# Side-chain requirements for a minibinder against a Chloroflexota acyl-CoA thioesterase

The site on this acyl-CoA thioesterase, from an unclassified Chloroflexota bacterium, posed a problem of mixed chemistry. Nonpolar side chains lay among glutamates, arginines and exposed backbone groups, so a binder had to cover greasy surface without leaving polar atoms stripped of water and unpaired.

Target sequence: MKLEALPRITASHLVKSIDLNHHGTLFAGRMAEWLVEAGFMTARQALNCTPDRLVCVRLHGMDFRKSVVGGETLVMEGRIAYVGRSSITVYVEAWPLRGENAVSTNGFVSFVHIMDERATPHGLEIEPPTEPEAKALWDLVVAERQRR

Starting sequence of the 66-residue minibinder: GLLYMDKEELETFLPAVQKFIGDKDLEKKLEEILEKYDDSKEAAEAVEKALDEFFDKREKKYDDDN

In silico complex, binder last:
């Protein structure tokens, strides 16, 4: 199966006053929560599994350098970056809903498919991508896995 | 990385991540780090190291890519 045939998940969040730090910008913790939620939803959709079948095993590559202000609508898109035998990694991007479409934050969330507390093949087999953007994400995940 | 986060940001980040991890020993260790280090950079470095060690163990527990 080709990587691009897998579903992408889009979510939107209004940045409210309760979400803001002392500087009037979105807490990194709220952003991270939304990124992980998007990652989880994307992995579940791709595997078509129940929530008890996935365990988060890594958060990496998270970048919170750009600030987001109150009143913005933050759009997030999750896409599958890497598929192993029992593992799956989602790349999530987020940007404010306006004409510029500049990426505000991104990150990788890795999950393992389990049964009875054990890694279990999910059955999804994906060819390593050749399209440049997808290959770049796949190769980043492979490199990160090899460091450990 | 977390190195650019001050302690205020770290204090909101950890509960958010805990929702998906759900590990009480990690939670306690992270709280101890935030109590121990007054300097934000040192706190962020210690948190990042603790998270990396936790995830390394979890990845090994569930590793079957052999």
């Amino acid at each position: 199966m080709k990587l691009e045939a897998l579903p992408r998940i889009t979510a939107s969040h209004l940045v409210k006053s309760i979400d803001l730090n002392h500087h009037g910008t979105l807490f990194a913790g709220r952003m991270a929560e939304w990124l992980v939620e998007a990652g989880f939803m994307t992995a579940r959709q791709a595997l078509n599994c129940t929530p008890d079948r996935l365990v988060c095993v890594r958060l990496h590559g998270m970048d919170f350098r750009k600030s987001v202000v109150g009143g913005e609508t933050l759009v997030m898109e999750g896409r599958i970056a890497y598929v192993g035998r029992s593992s799956i990694t989602v790349y999530v991007e987020a940007w404010p809903l306006r004409g510029e479409n500049a990426v505000s934050t991104n990150g990788f969330v890795s999950f393992v498919h389990i049964m009875d507390e054990r890694a279990t093949p999910h059955g999804l087999e994906i060819e390593p991508p050749t399209e440049p953007e997808a290959k770049a994400l796949w190769d980043l995940v492979v490199a990160e896995r090899q460091r450990r | 990385g977390l190195l650019y986060m001050d302690k205020e940001e770290l204090e909101t980040f950890l509960p958010a991540v805990q929702k998906f991890i759900g590990d009480k020993d990690l939670e306690k260790k992270l709280e101890e780090i935030l109590e121990k280090y007054d300097d934000s950079k040192e706190a962020a470095e210690a948190v990042e190291k603790a998270l990396d060690e936790f995830f390394d163990k979890r990845e090994k527990k569930y590793d079957d890519d052999n």

All structures and outcomes described here were computed predictions, and none was tested experimentally.

The binder's first helix lay along the target surface from Asn21 to Glu37, while its third helix met the target strand from Val55 to Leu59. Each mutant was made from the incumbent, the best design up to that point, and its replacements were carried forward only if it displaced that design.

## F13L + A16Y

In the first helix, binder Phe13 rested against target Gly29 and Ala32, and binder Ala16 against target Glu33. Replacing them with leucine and tyrosine gave a poorer predicted binder. The tyrosine extended to target Val36 and Leu59, but the leucine only grazed Gly29, and binder Asp52 lost its salt bridge to target Arg58. The added bulk may not have compensated for the missing phenyl ring.

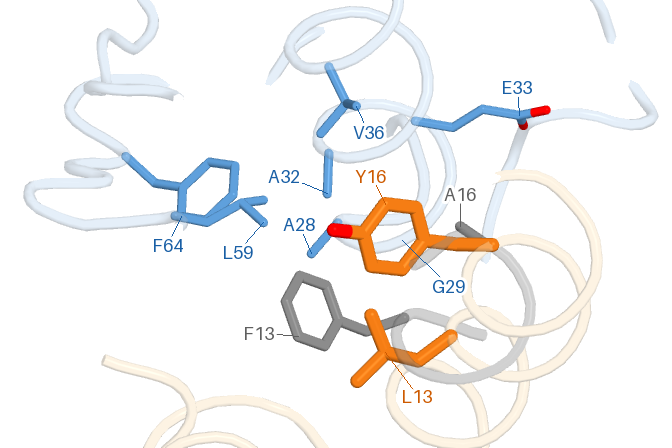
F13L + A16Y near target Gly29, Ala32, Glu33 and Val36, with old side chains in gray, new ones in orange and target residues in blue. The close-ups each come from a single predicted structure, whose polar contacts are dashed; the description keeps to bonds found in a majority of the models.

## K19Y + R58V

Binder Lys19 formed a salt bridge with target Glu33, while binder Arg58 touched target Val57 and hydrogen-bonded to the Cys56 backbone. With tyrosine and valine in their places, the modelled interaction got weaker. Tyrosine lay against target Glu33 and Glu37, and valine against Val57, but both polar links disappeared, as did the salt bridge from binder Asp52. Simple contact was apparently an inadequate substitute.

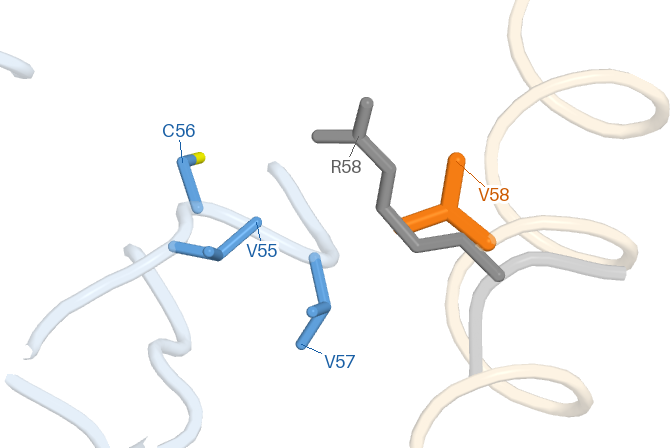
R58V beside target Val55, Cys56 and Val57.

## Y62D

Binder Tyr62, in the third helix, covered target Val55, Val112 and Ile114 and hydrogen-bonded to Glu117. Aspartate here was predicted to be severely damaging. The binder could no longer be placed reliably, plausibly because a short, charged side chain could not cover this hydrophobic patch.

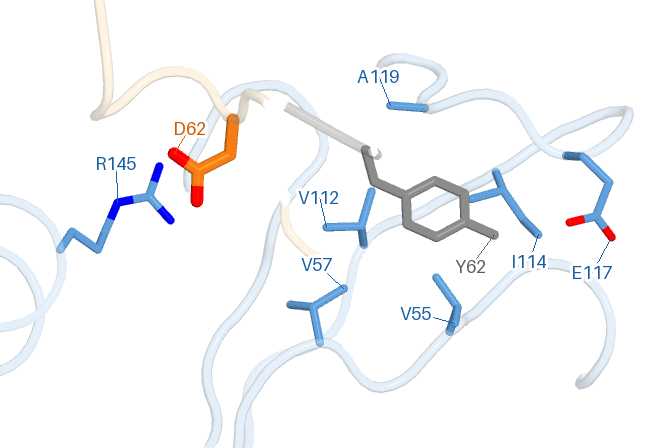
Y62D laid onto the earlier design's pose, near target Val55, Val112, Ile114 and Glu117.

## F20V + N66T

Binder Phe20 leaned on target Val36 and Glu37, whereas the binder's terminal Asn66 had no lasting partner. Their replacement by valine and threonine was predicted to be tolerated, and the incumbent stayed. Valine still touched target Val36, threonine remained free, and binder Gly1 gained a backbone hydrogen bond with target Met62. An aromatic ring seemed dispensable at binder position 20.

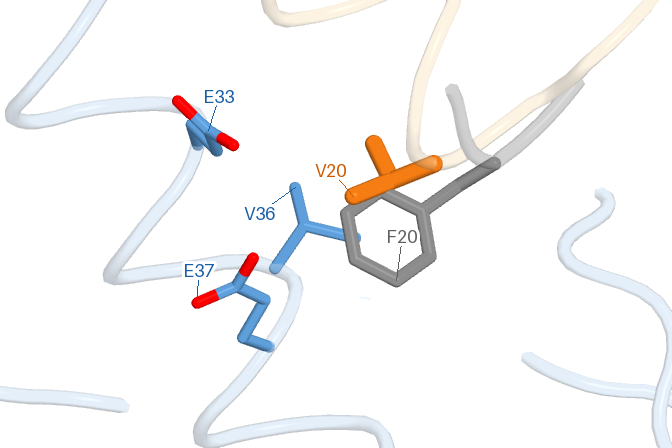
F20V beside target Glu33, Val36 and Glu37.

## F55W

Binder Phe55 lay across target Val57, Arg58 and Leu59. Enlarging it to tryptophan left the modelled interaction essentially unchanged, so phenylalanine was retained. The indole also reached target Cys56, but the smaller ring probably covered the useful surface already.

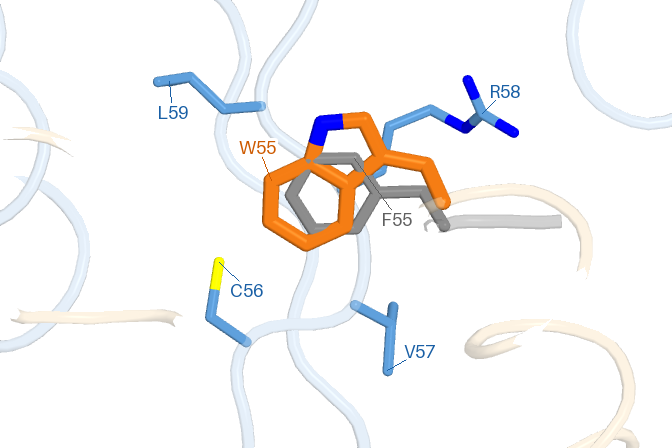
F55W against target Cys56, Val57, Arg58 and Leu59.

## V17R + R58L

Arginine replaced binder Val17, which touched target Leu59, and leucine replaced binder Arg58, the partner of target Cys56 and Val57. This mutant was a far poorer predicted binder, with no dependable position on the target. A charge forced against a leucine and the loss of a hydrogen-bond donor could each have contributed.

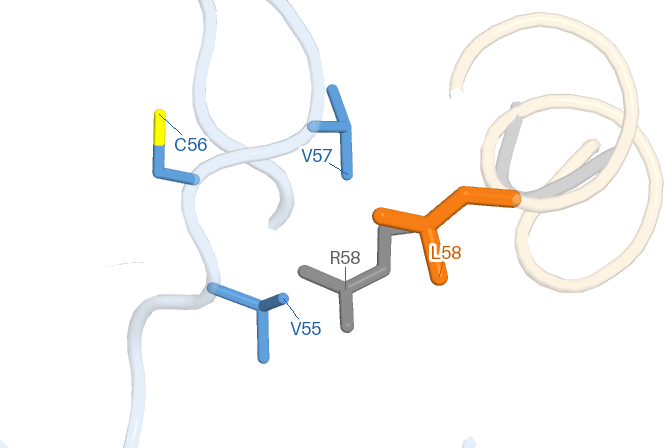
R58L near target Val55, Cys56 and Val57.

## F20H + F55D

Binder Phe20, next to target Val36 and Glu37, became histidine, and binder Phe55, over target Val57 to Leu59, became aspartate. The pair was predicted to be highly damaging, and no trustworthy arrangement of the complex emerged. Since valine had been tolerated at binder position 20, the carboxylate facing the strand was the likelier cause, although it was never tested alone.

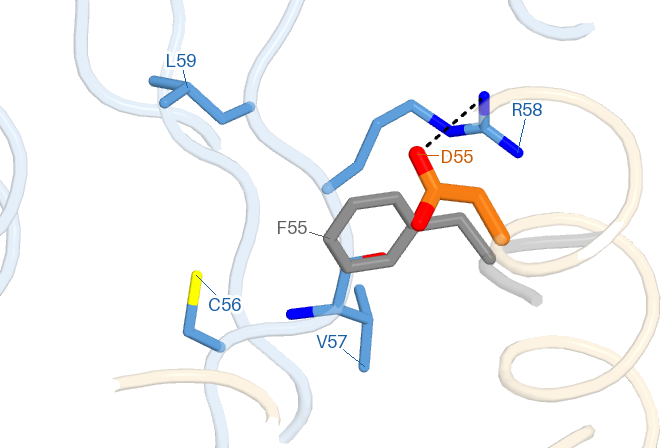
F55D near target Val57, Arg58 and Leu59.

## A16V + D52K

Binder Ala16 contacted target Glu33, and binder Asp52 was paired with target Arg58. With valine and lysine introduced, the modelled interaction got stronger, and this mutant became the incumbent. Valine added contact with target Ala32, while lysine found no regular partner. Binder Phe13 also reached target Ala28, and binder Asp64 engaged target Arg85 and Ser86. A snugger first helix may have outweighed the lost salt bridge, though neither replacement was isolated.

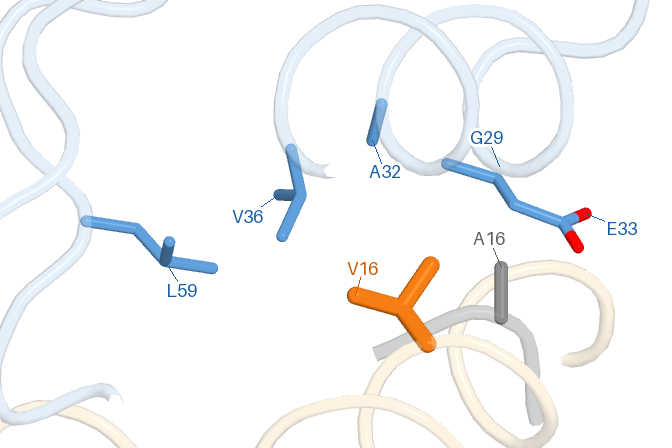
A16V among target Gly29, Ala32, Glu33 and Val36.

## F54G

Binder Phe54, in the third helix, made no persistent contact with the target. Reducing it to glycine gave a better predicted binder and a new incumbent. Binder Gly1 bonded to the backbone of target Met62, and binder Glu8 settled against target Asn21 and His22, while binder Tyr4, Thr12 and Val16 lost contacts. These distant shifts did not clearly explain the gain, particularly as glycine usually destabilizes helices.

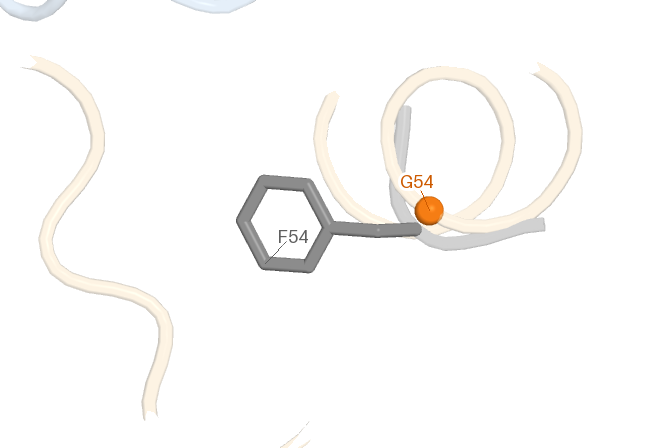
F54G, with no target residue near enough to be drawn.

## T12S + F20K

Binder Thr12 touched target Phe27 and hydrogen-bonded to the Gly29 backbone, while binder Phe20 now lay against target Glu33, Val36 and Glu37. Serine and lysine in their places were predicted to be advantageous, and both were carried forward. Serine preserved the threonine's contacts. Lysine covered the same residues as the ring and added a salt bridge to target Glu37, although binder Lys19 lost its own to target Glu33. A hydrocarbon stem with a positive tip probably suited this partly acidic surface.

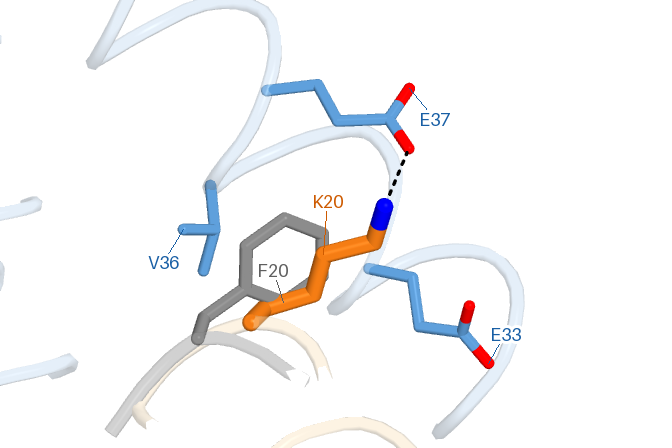
F20K beside target Glu33, Val36 and Glu37.

## N66S

In the new incumbent, the backbone of binder Asn66 hydrogen-bonded to target Arg145. Serine was predicted to be neutral and was not adopted. The terminal residue lost its hold, while binder Tyr62 gained a backbone bond with target Ala119, suggesting that the terminal link was minor or easily offset.

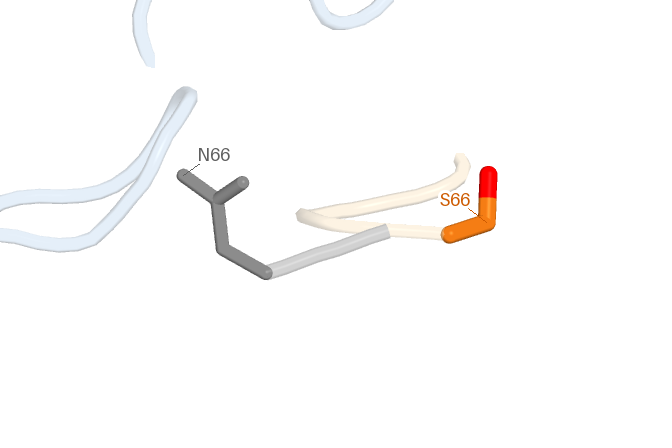
N66S, with the old binder laid onto the new pose and no target residue close enough to show.

## R58E

Binder Arg58 donated a hydrogen bond to the backbone of target Cys56. Reversing its charge produced a poorer predicted binder. Glutamate lay against target Val57 but could not donate to a backbone carbonyl. Loss of that bond was the likely cause, consistent with the earlier mutants carrying valine or leucine here.

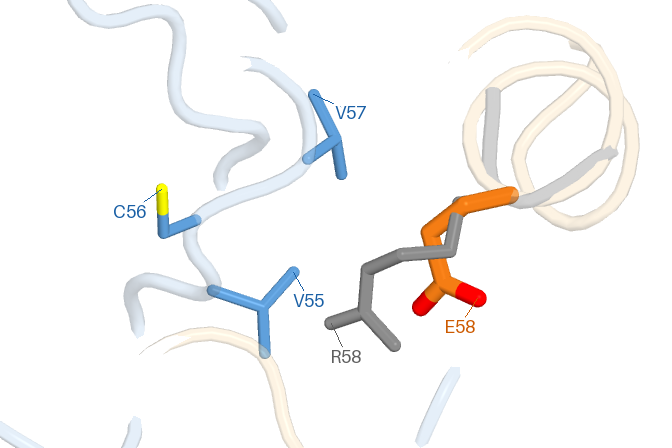
R58E beside target Val55, Cys56 and Val57.

## D6E + E8D

Binder Asp6, in the opening loop, brushed target His22 and His23. Binder Glu8 contacted target Asn21 and Phe27 and hydrogen-bonded to His22. Exchanging the two acids made no appreciable difference to predicted binding, and the incumbent stood. The longer Glu6 bonded to both histidines, whereas the shorter Asp8 lost its contacts with target Asn21 and the His22 backbone, so the effects may have cancelled.

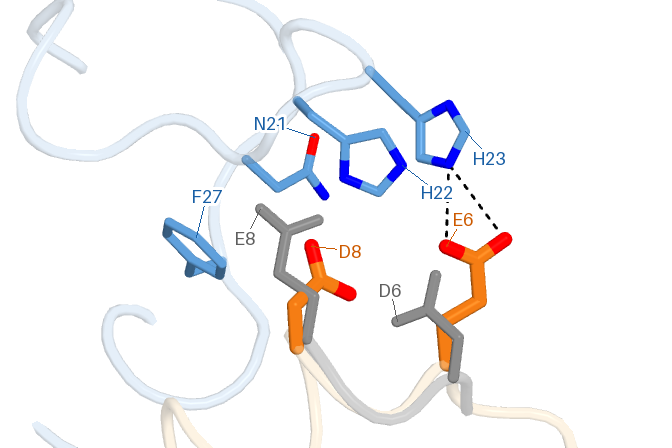
D6E + E8D near target Asn21, His22, His23 and Phe27.

## S12T + K20Y

Binder Ser12, beside target Phe27 and Gly29, reverted to threonine, and binder Lys20, paired with target Glu37, became tyrosine. The modelled interaction got weaker. Threonine kept the serine's contacts, but tyrosine offered the glutamate only a hydrogen bond, and binder Gly1 lost its link to target Met62. This supported a role for positive charge at binder position 20, although the two positions had again changed together.

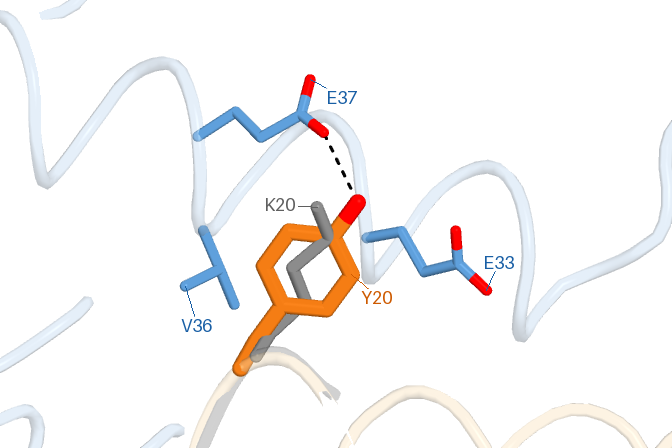
K20Y against target Glu33, Val36 and Glu37.

## D56N + D64V

Binder Asp56 formed a salt bridge with target Arg58, while Asp64, in the binder's tail, only skimmed target Ser86 and Ala119. Replacing them with asparagine and valine was predicted to be advantageous, and the mutant became the incumbent. Asparagine hydrogen-bonded to target Arg58 and touched Arg148, and valine met target Val112. Binder Tyr62 and Asp65 gained bonds to the backbones of target Ala119 and Arg85, respectively. A nonpolar anchor may have helped seat the tail, but the credit belonged to the pair.

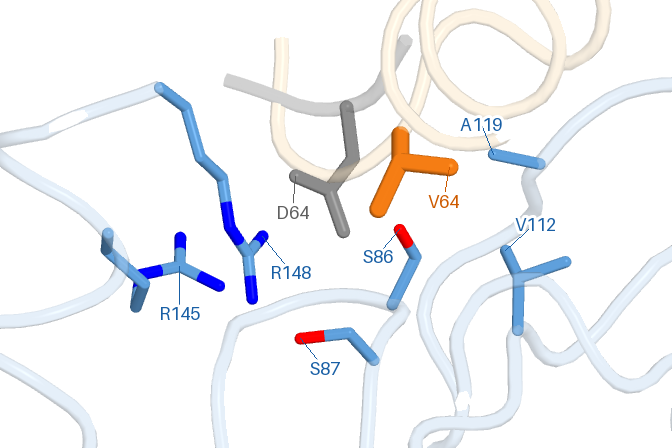
D64V among target Ser86, Ser87, Val112 and Ala119.

## E9A

Binder Glu9 lay against target Phe27 and hydrogen-bonded to target Asn21 and the Ala28 backbone. On truncation to alanine, the modelled interaction got much weaker. Alanine scarcely reached target Ala28, and binder Met5 and Glu8 also lost contacts, despite some gains elsewhere. The glutamate's hydrogen bonds had probably positioned this end of the helix.

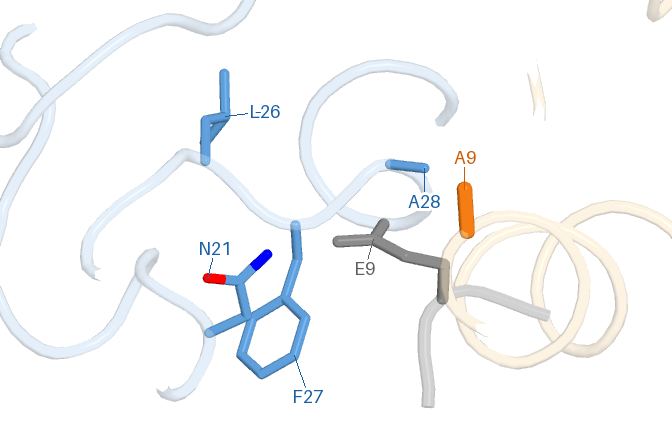
E9A near target Asn21, Phe27 and Ala28.

## N66E

Binder Asn66 now made only glancing contact with target Arg85. Glutamate was predicted to be tolerated but did not displace the incumbent. It hydrogen-bonded to that arginine through its backbone, again suggesting that the terminal side chain mattered little.

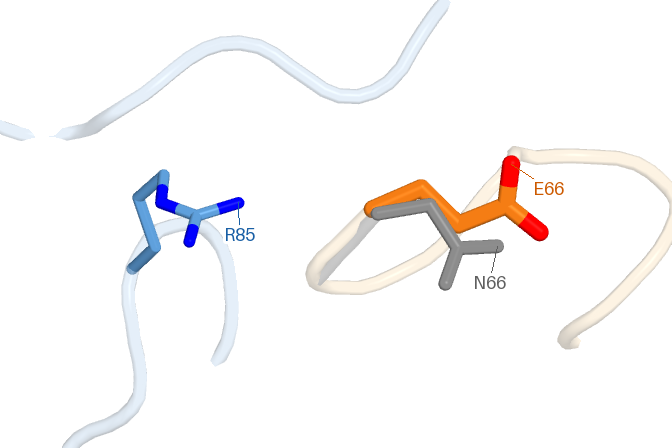
N66E beside target Arg85.

## E8L

Binder Glu8 touched target Asn21, His22 and Phe27, bonding to both the side chain and backbone of the histidine. The leucine mutant was a comparable predicted binder and was not retained. Only a nonpolar contact with target His22 survived, so the glutamate's hydrogen bonds perhaps offered little over those it could make with water.

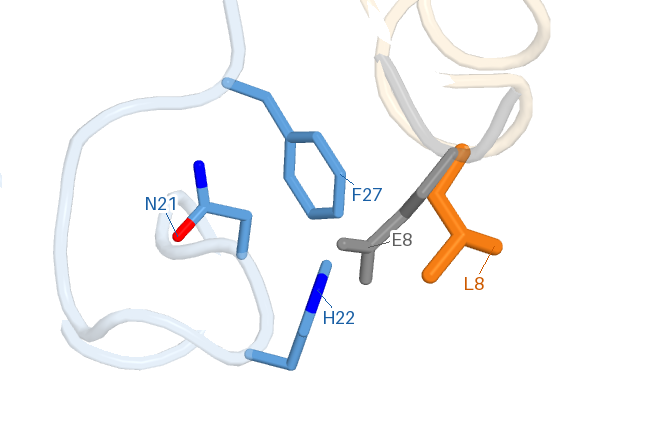
E8L near target Asn21, His22 and Phe27.

## The design carrying T12S + A16V + F20K + D52K + F54G + D56N + D64V

The best design overall was a far better predicted binder than the starting one, and its interface was modelled with confidence.

Final sequence: GLLYMDKEELESFLPVVQKKIGDKDLEKKLEEILEKYDDSKEAAEAVEKALKEGFNKREKKYDVDN

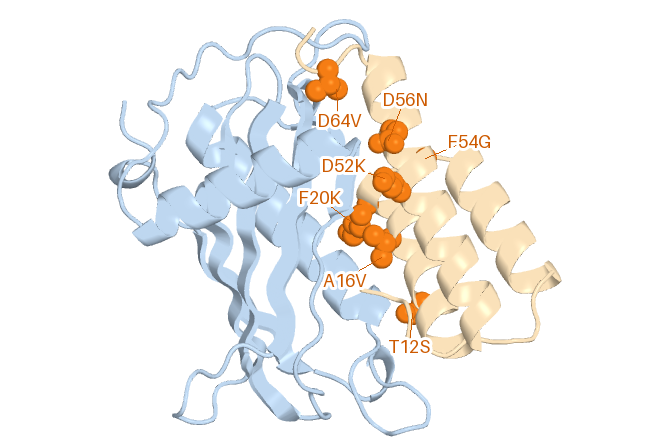
The whole final complex, with the target in pale blue, the binder in pale orange and side chains that differ from the start as orange spheres.

The predictions most clearly favored two binder anchors: glutamate at position 9, bonded to target Asn21 and the Ala28 backbone, and tyrosine at 62, covering target Val55, Val112 and Ile114. They also favored arginine at binder position 58, as a donor to the backbone of target Cys56, and an aromatic ring at 55, where phenylalanine and tryptophan served equally.

Preferences drawn from paired replacements were less certain. In the binder's first helix, they pointed to serine at 12, phenylalanine at 13, compact nonpolar residues at 16 and 17, and lysine at 20 opposite target Glu37. Further along the binder, they favored lysine at 52, which finally bonded to the backbone of target Arg147, asparagine at 56 and valine at 64. Glycine at 54 helped for no evident reason, while binder positions 8 and 66 were permissive.

The predictions argued against shortening binder Glu9 to alanine, removing the donor at binder position 58, and placing charges at binder positions 17, 55 or 62. Overall, they favored nonpolar cover over the target's strands, with polar side chains placed where they could reach a backbone group or an opposite charge.